Student: The target is IscU, the scaffold protein for iron–sulfur cluster assembly, and the binder is a nanobody.

Target sequence: MDSGIEIEKTMSDLNDLYHQLIIDHGRNPRHFGRLEMPTHTHEGYNPLCGDRLTVFFQEKNGVITDARFEGSGCAISMASASLMMEALKGKSIQAAEILFSQFHDLVTGTKRETAQLGKLAVLAGVAEYPARVKCATLCWHTALAALHHNTTTLVKTE

Starting nanobody: QVQLQESGGGLVEAGGSLRLSCLGSGLTSSFASMGWFRQAPGKEREFVASIIESGSFTNYADSVKGRFTISRDNAKNTVYLQMSSLKPEDTAVYYCAGTTLSGDRVWGQGTQVTVSS

A model of the two together, with the target as the first chain:
């Protein structure tokens, strides 16, 4: 067995794993749906690709106790929303802001560190595709808009 | 304490219409969302409809979509449920609910709606 072939296969297997995680969360998003009586909700729209989603949060004493979303979009936007909702449930609003800053640095290529990102690190490859940064961050901008106030303002990535 | 008071329940024939109202107490004038649940005899309480403070988001159970309309008058701290095309299966006690800005759930005492065939 050629060690060069095994090395390339191993790198291909890791890339396949990240691809499979993105496909899974894009097709089977976690936390998908509406909350019946949310404390915060906001709509987000990416005019470049037509991604549209609405986020719903239950917040009590500064902590996100439940999180849901619905909408449609590309695999990156849906997977990012799914992974975001998993990451945000149980966090304070301040921790959510910090997590978004770290995620944004990752997907823009500003920083490559993934220590605090958990499963969100699967989206690191977005940094190579600037058009996909808006797909990956739409749900995050929409979530922070919702959590800062219960507003009617449509969040856009432009 | 914050209180919710329903009104407008009653007896109505199938195919008819009824408007429910829910008034919030003056001590707490703001709810992040308000809505309606219902409970038929021997069944669990189920979600009917909700609306956020701004009015820009409404949510309906599938069983009532297209027949019921929720609206809100924030100046009166009141939410309304306009029910149309009523069916016998809509017979239930209807409860107003609100989620305060601090995340607490508040319930009304309920109002009976009976739809005769």
């Amino acid at each position: 067995m050629d060690s060069g072939i095994e090395i390339e296969k191993t790198m291909s297997d890791l890339n396949d794993l990240y691809h499979q995680l993105i496909i899974d969360h894009g097709r089977n998003p976690r936390h998908f749906g509406r909350l019946e009586m949310p404390t915060h909700t906001h709509e987000g729209y990416n005019p470049l690709c037509g991604d549209r989603l609405t986020v719903f949060f239950q917040e009590k004493n500064g902590v996100i106790t439940d999180a849901r979303f619905e909408g449609s979009g590309c695999a990156i936007s849906m997977a990012s929303a799914s992974l975001m909702m998993e990451a945000l449930k149980g966090k304070s609003i301040q921790a959510a802001e910090i997590l978004f800053s770290q995620f944004h640095d990752l997907v823009t290529g500003t920083k490559r560190e993934t220590a605090q990102l958990g499963k969100l690190a699967v989206l690191a490859g977005v940094a190579e595709y600037p058009a996909r940064v808006k797909c990956a961050t739409l749900c995050w901008h929409t979530a922070l808009a919702a959590l800062h106030h219960n507003t009617t303002t449509l969040v856009k990535t432009e | 304490q914050v209180q919710l008071q329903e009104s407008g329940g009653g007896l109505v024939e199938a195919g008819g219409s009824l408007r429910l109202s829910c008034l919030g107490s003056g001590l707490t004038s703001s709810f992040a969302s308000m809505g309606w649940f219902r409970q038929a005899p021997g069944k669990e309480r189920e979600f009917v409809a909700s609306i956020i403070e701004s009015g820009s988001f409404t949510n309906y159970a599938d069983s009532v979509k297209g027949r019921f309309t929720i609206s809100r008058d924030n100046a009166k701290n009141t939410v309304y449920l306009q029910m149309s095309s009523l069916k016998p299966e809509d017979t239930a006690v209807y409860y107003c609910a609100g989620t305060t800005l601090s995340g607490d759930r508040v319930w009304g005492q309920g109002t009976q709606v009976t739809v005769s065939s």

Numbering runs sequentially along each chain, without an antibody scheme. How does this design sit?

Tutor: It covers a target loop, R34 to P38, and the neighboring strands. Binder S33, F37 and R105 pack around target M37, while S33, S50 and T99 hydrogen-bond to the loop's backbone. Binder F57 lies against target R34, T41 and F56, and binder D104 forms a salt bridge with target K60. All structures and outcomes here are computed, with no experiment behind them. Each variant is compared with the parent sequence, the best design so far.

Student: Take S to N at position 33 and R to S at position 105. Both old residues contact target M37, and the serine bonds to the backbone of P38.

Tutor: Predicted affinity decreases, and no reliable pose emerges. Asparagine may fit poorly against the loop, or the arginine's packing may be missed.

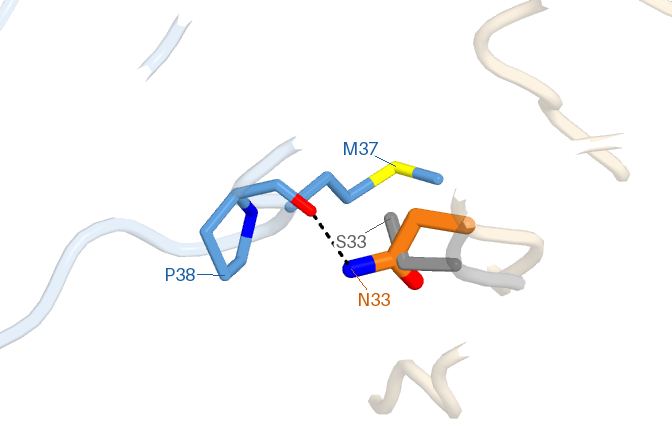
S to N at position 33 beside target M37 and P38, with the old side chain gray, the new one orange and target residues blue. In every panel, a dashed line is a polar contact in that particular model; only those that persist from model to model count as bonds in the text.

Student: What about S to L at position 54 and S to A at position 102? S54 has no lasting contact, and S102 grazes target E59, K60 and N61.

Tutor: Predicted affinity is essentially unchanged, so the parent sequence stays. Leucine only brushes target H149, and alanine keeps the same faint contacts.

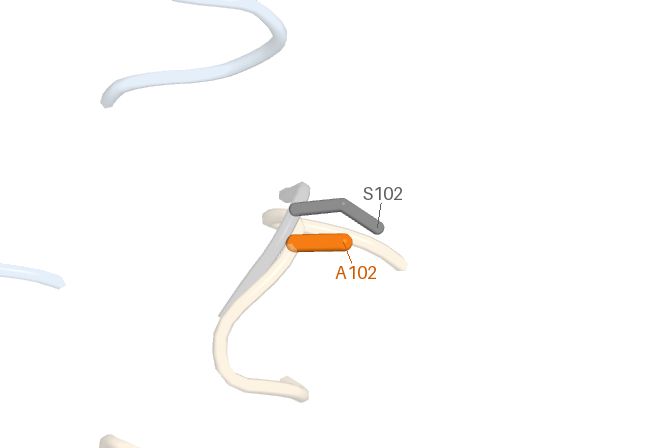
S to A at position 102, with no target residue near enough to draw.

Student: And A to P at position 32 with G to T at position 98? The alanine rests on target T39, and the glycine skims M37.

Tutor: That is predicted to diminish binding, and the placement becomes uncertain. Proline could distort CDR1, or threonine could crowd the space beside target M37.

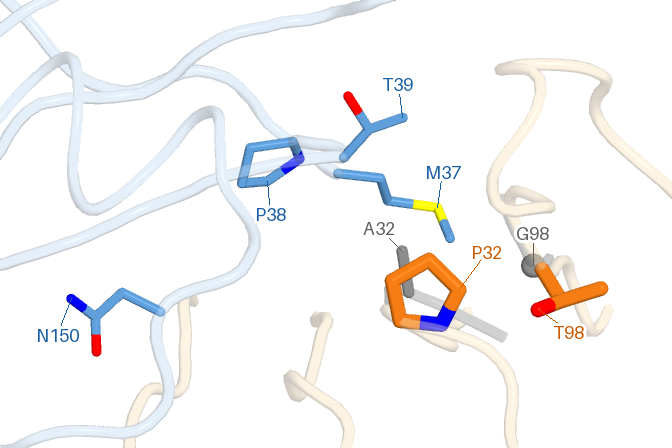
A to P at position 32 and G to T at position 98, with target M37, P38, T39 and N150.

Student: Consider S to R at position 54 and F to W at position 57. The serine is free of the target, while the phenylalanine meets its R34, T41 and F56.

Tutor: Predicted affinity rises, and this becomes the parent sequence. Tryptophan packs on target P38, T41 and F56, while arginine finds no consistent partner. The broader ring plausibly covers this patch better, though neither swap appears alone.

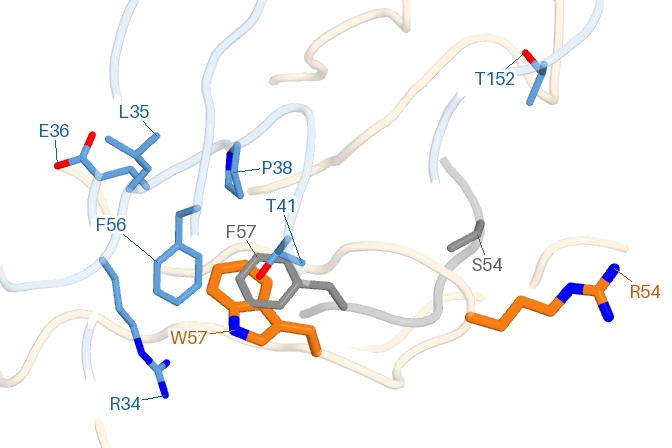
F to W at position 57 and S to R at position 54, with target residues including P38, T41 and F56.

Student: How about N to S at position 59 and T to K at position 100? N59 hydrogen-bonds to target R34, and T100 lightly touches T39.

Tutor: Predicted affinity falls sharply. Both contacts survive, and binder F37 gains packing on target E36. However, W57 loses target P38, and binder K65 nears the similarly positive target R34. The fit may shift, though these changes hardly explain so large a drop.

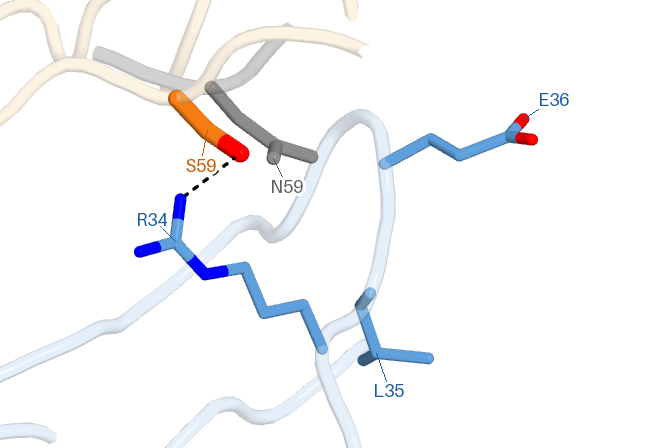
N to S at position 59, with target R34, L35 and E36.

Student: Take G to Y at position 35 and I to T at position 52. The glycine just reaches target M37, and the isoleucine packs against T41.

Tutor: Predicted affinity decreases greatly, with no dependable pose. Tyrosine may occupy room that target M37 needs, and threonine offers less nonpolar surface than isoleucine.

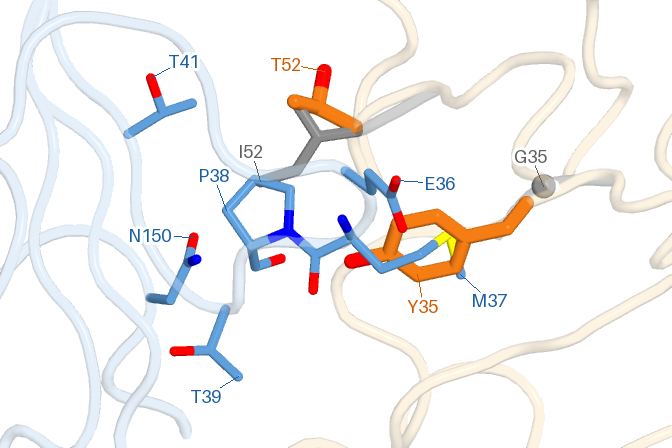
G to Y at position 35 and I to T at position 52, laid onto the parent sequence's pose near target M37 and T41.

Student: What of L to Q at position 101 and R to I at position 105? They currently lean on target L154 and M37, respectively.

Tutor: The pair is predicted to diminish binding. Neither replacement holds a contact, so lost packing is a likely cause.

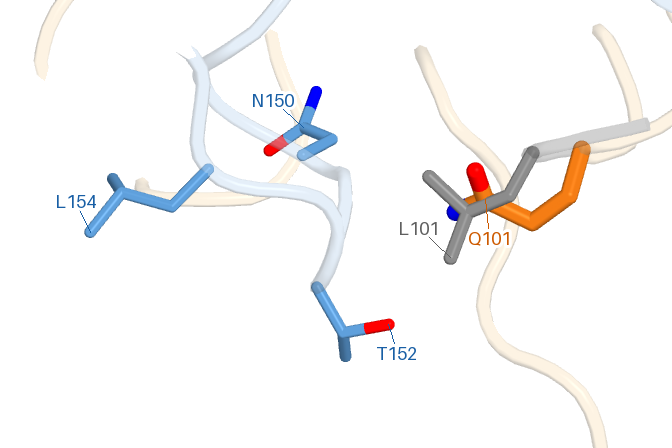
L to Q at position 101, with target N150, T152 and L154.

Student: And G to Q at position 35 with G to D at position 103? G35 grazes target M37, and G103 skims T39 and Q58 through K60.

Tutor: Predicted affinity falls steeply, and the pose is unresolved. Position 35 again gains bulk, suggesting crowding, but aspartate could also strain CDR3 or repel target E59.

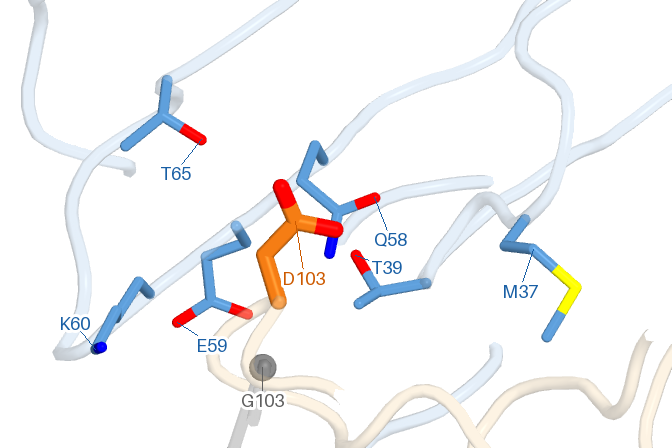
G to D at position 103, laid onto the parent sequence's pose near target T39, Q58, E59 and K60.

Student: Consider L to Y at position 101 and R to Y at position 105, replacing the residues on target L154 and M37.

Tutor: Predicted affinity decreases. Y101 packs on target H149 instead, and Y105 retains M37, but binder T99 loses its bond to the M37 backbone. The rings may displace CDR3.

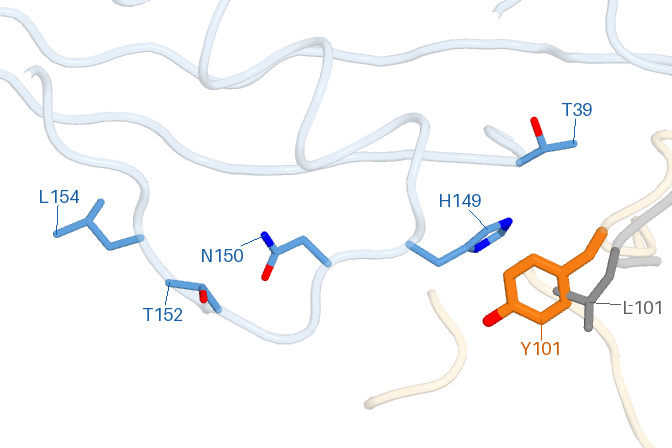
L to Y at position 101, with target residues including H149 and L154.

Student: What about A to K at position 97 and S to K at position 102? A97 has faint contact with target M37, and S102 with E59 through N61.

Tutor: These are predicted to diminish binding severely, leaving no trustworthy pose. A long, charged chain probably suits the nonpolar methionine poorly, and K102 might repel target K60.

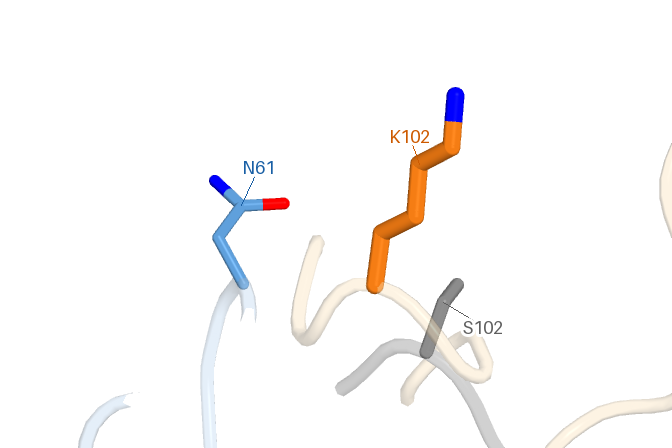
S to K at position 102, with target N61.

Student: How about S to L at position 33 and G to I at position 98? The serine bonds to the target's P38 backbone, and the glycine brushes M37.

Tutor: Predicted affinity falls a long way, without a credible pose. Leucine's side chain cannot hydrogen-bond. Every enlargement at either position accompanies an uncertain pose, hinting at tight space, though each comes with another swap.

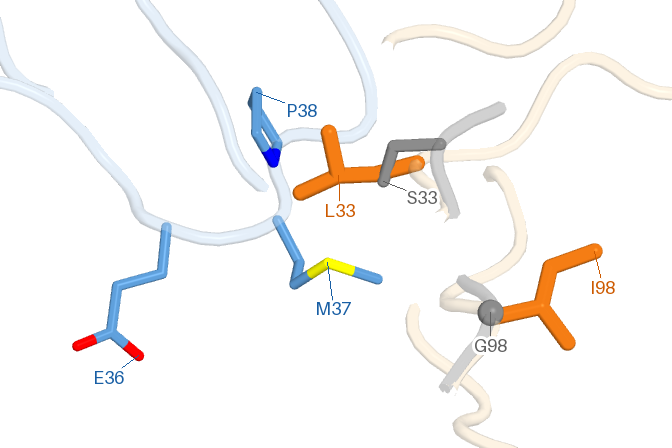
S to L at position 33 and G to I at position 98, laid onto the parent sequence's pose beside target E36, M37 and P38.

Student: Take L to F at position 101 and R to F at position 105, where the parent sequence contacts target L154 and M37.

Tutor: Predicted affinity decreases substantially. F105 still packs on target M37, but F101 merely grazes T39 and E59. Glutamine, tyrosine and phenylalanine at 101 all lose target L154, a possible common cause, although 105 changes each time too.

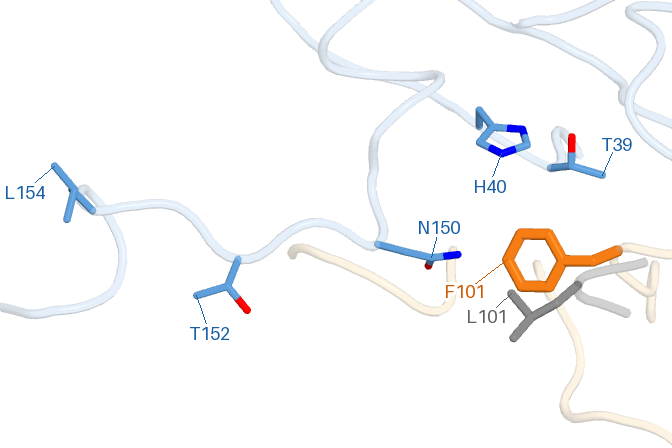
L to F at position 101, with target residues including T39 and L154.

Student: And I to H at position 52 with G to S at position 55? I52 sits on target T41, and G55 has no stable contact.

Tutor: This is predicted to boost binding, and both swaps enter the parent sequence. Histidine keeps target T41, adds P38 and hydrogen-bonds to the T39 backbone. S55 brushes target T41, and binder A97 now packs on M37. A ring that both packs and bonds is the likeliest explanation, though serine may contribute.

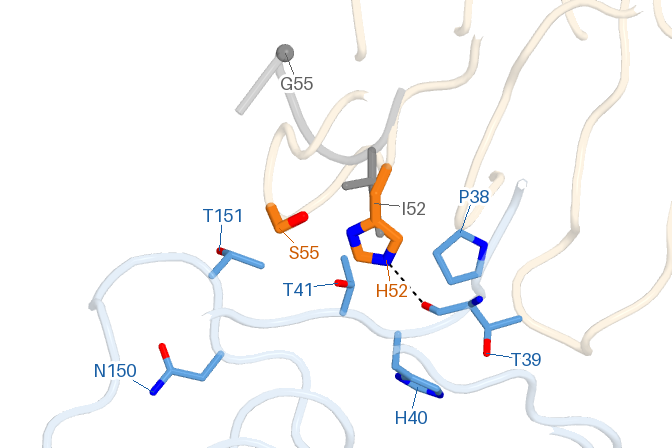
I to H at position 52 and G to S at position 55, with target residues including P38, T39 and T41.

Student: What of E to L at position 53 and S to G at position 56? Neither old residue holds on to the target.

Tutor: Predicted affinity increases, so both are carried forward. The replacements make no lasting contact either, leaving the gain unexplained. An effect on CDR2's shape is conceivable.

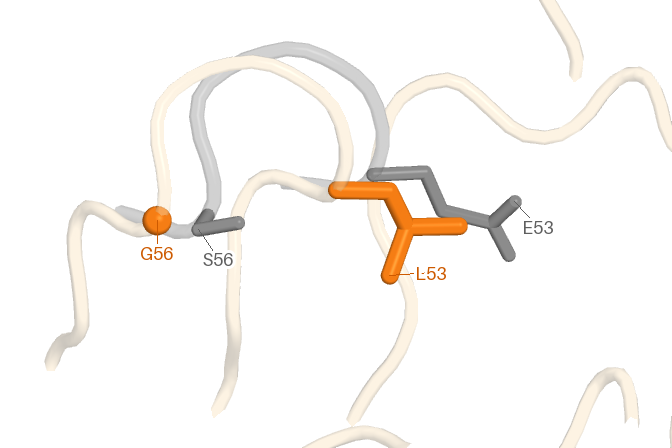
E to L at position 53 and S to G at position 56, with no target residue near enough to draw.

Student: Consider N to R at position 59 and T to I at position 99. N59 packs on and bonds to target R34, and T99 bonds to the M37 backbone.

Tutor: Predicted affinity falls heavily. Arginine bonds to the backbone of target R34 and L35 and packs along R34 through E36, while isoleucine packs on M37 without the hydrogen bond. That lost bond, or positive charge beside target R34, may outweigh the added contact.

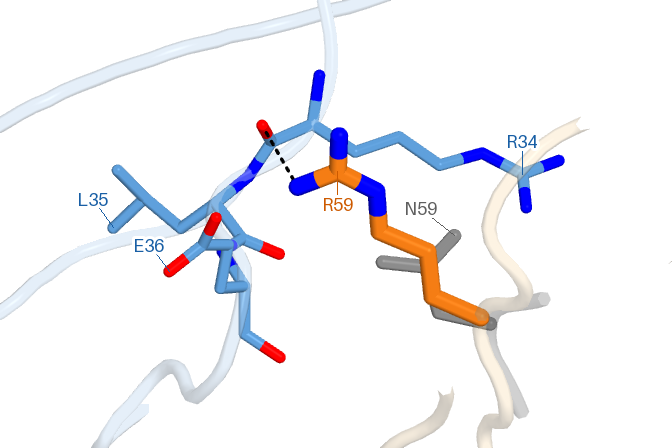
N to R at position 59, with target R34, L35 and E36.

Student: Which design is best overall?

Tutor: The one carrying H52, L53, R54, S55, G56 and W57, all in CDR2. Its predicted affinity is far above the start's, and its modelled interface is confident. Here R54 packs on target N150, and W57 also reaches R34.

Final sequence: QVQLQESGGGLVEAGGSLRLSCLGSGLTSSFASMGWFRQAPGKEREFVASIHLRSGWTNYADSVKGRFTISRDNAKNTVYLQMSSLKPEDTAVYYCAGTTLSGDRVWGQGTQVTVSS

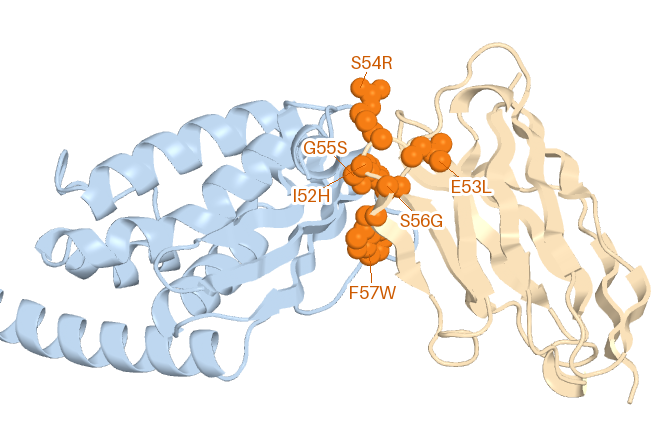
The final complex, with the target pale blue, the binder pale orange and side chains differing from the start as orange spheres.

Student: So what does this target want from a binder?

Tutor: The predictions favor rings in CDR2: tryptophan at 57 over target P38, T41 and F56, and histidine at 52, which also bonds to the T39 backbone. They favor keeping small polar side chains at binder S33, S50 and T99 for the target loop's backbone, and N59 for target R34. Binder F37 and F47 supply aromatic packing on target M37 and E36, A32 rests on T39, and D104 offers negative charge to K60.

L101 and R105 look worth retaining, although neither is among the final pose's main contacts. Since the swaps come in pairs, single-position lessons remain inferences. The main thing the predictions disfavor is bulk around target M37, where binder positions 33, 35, 97 and 98 appear to need small residues.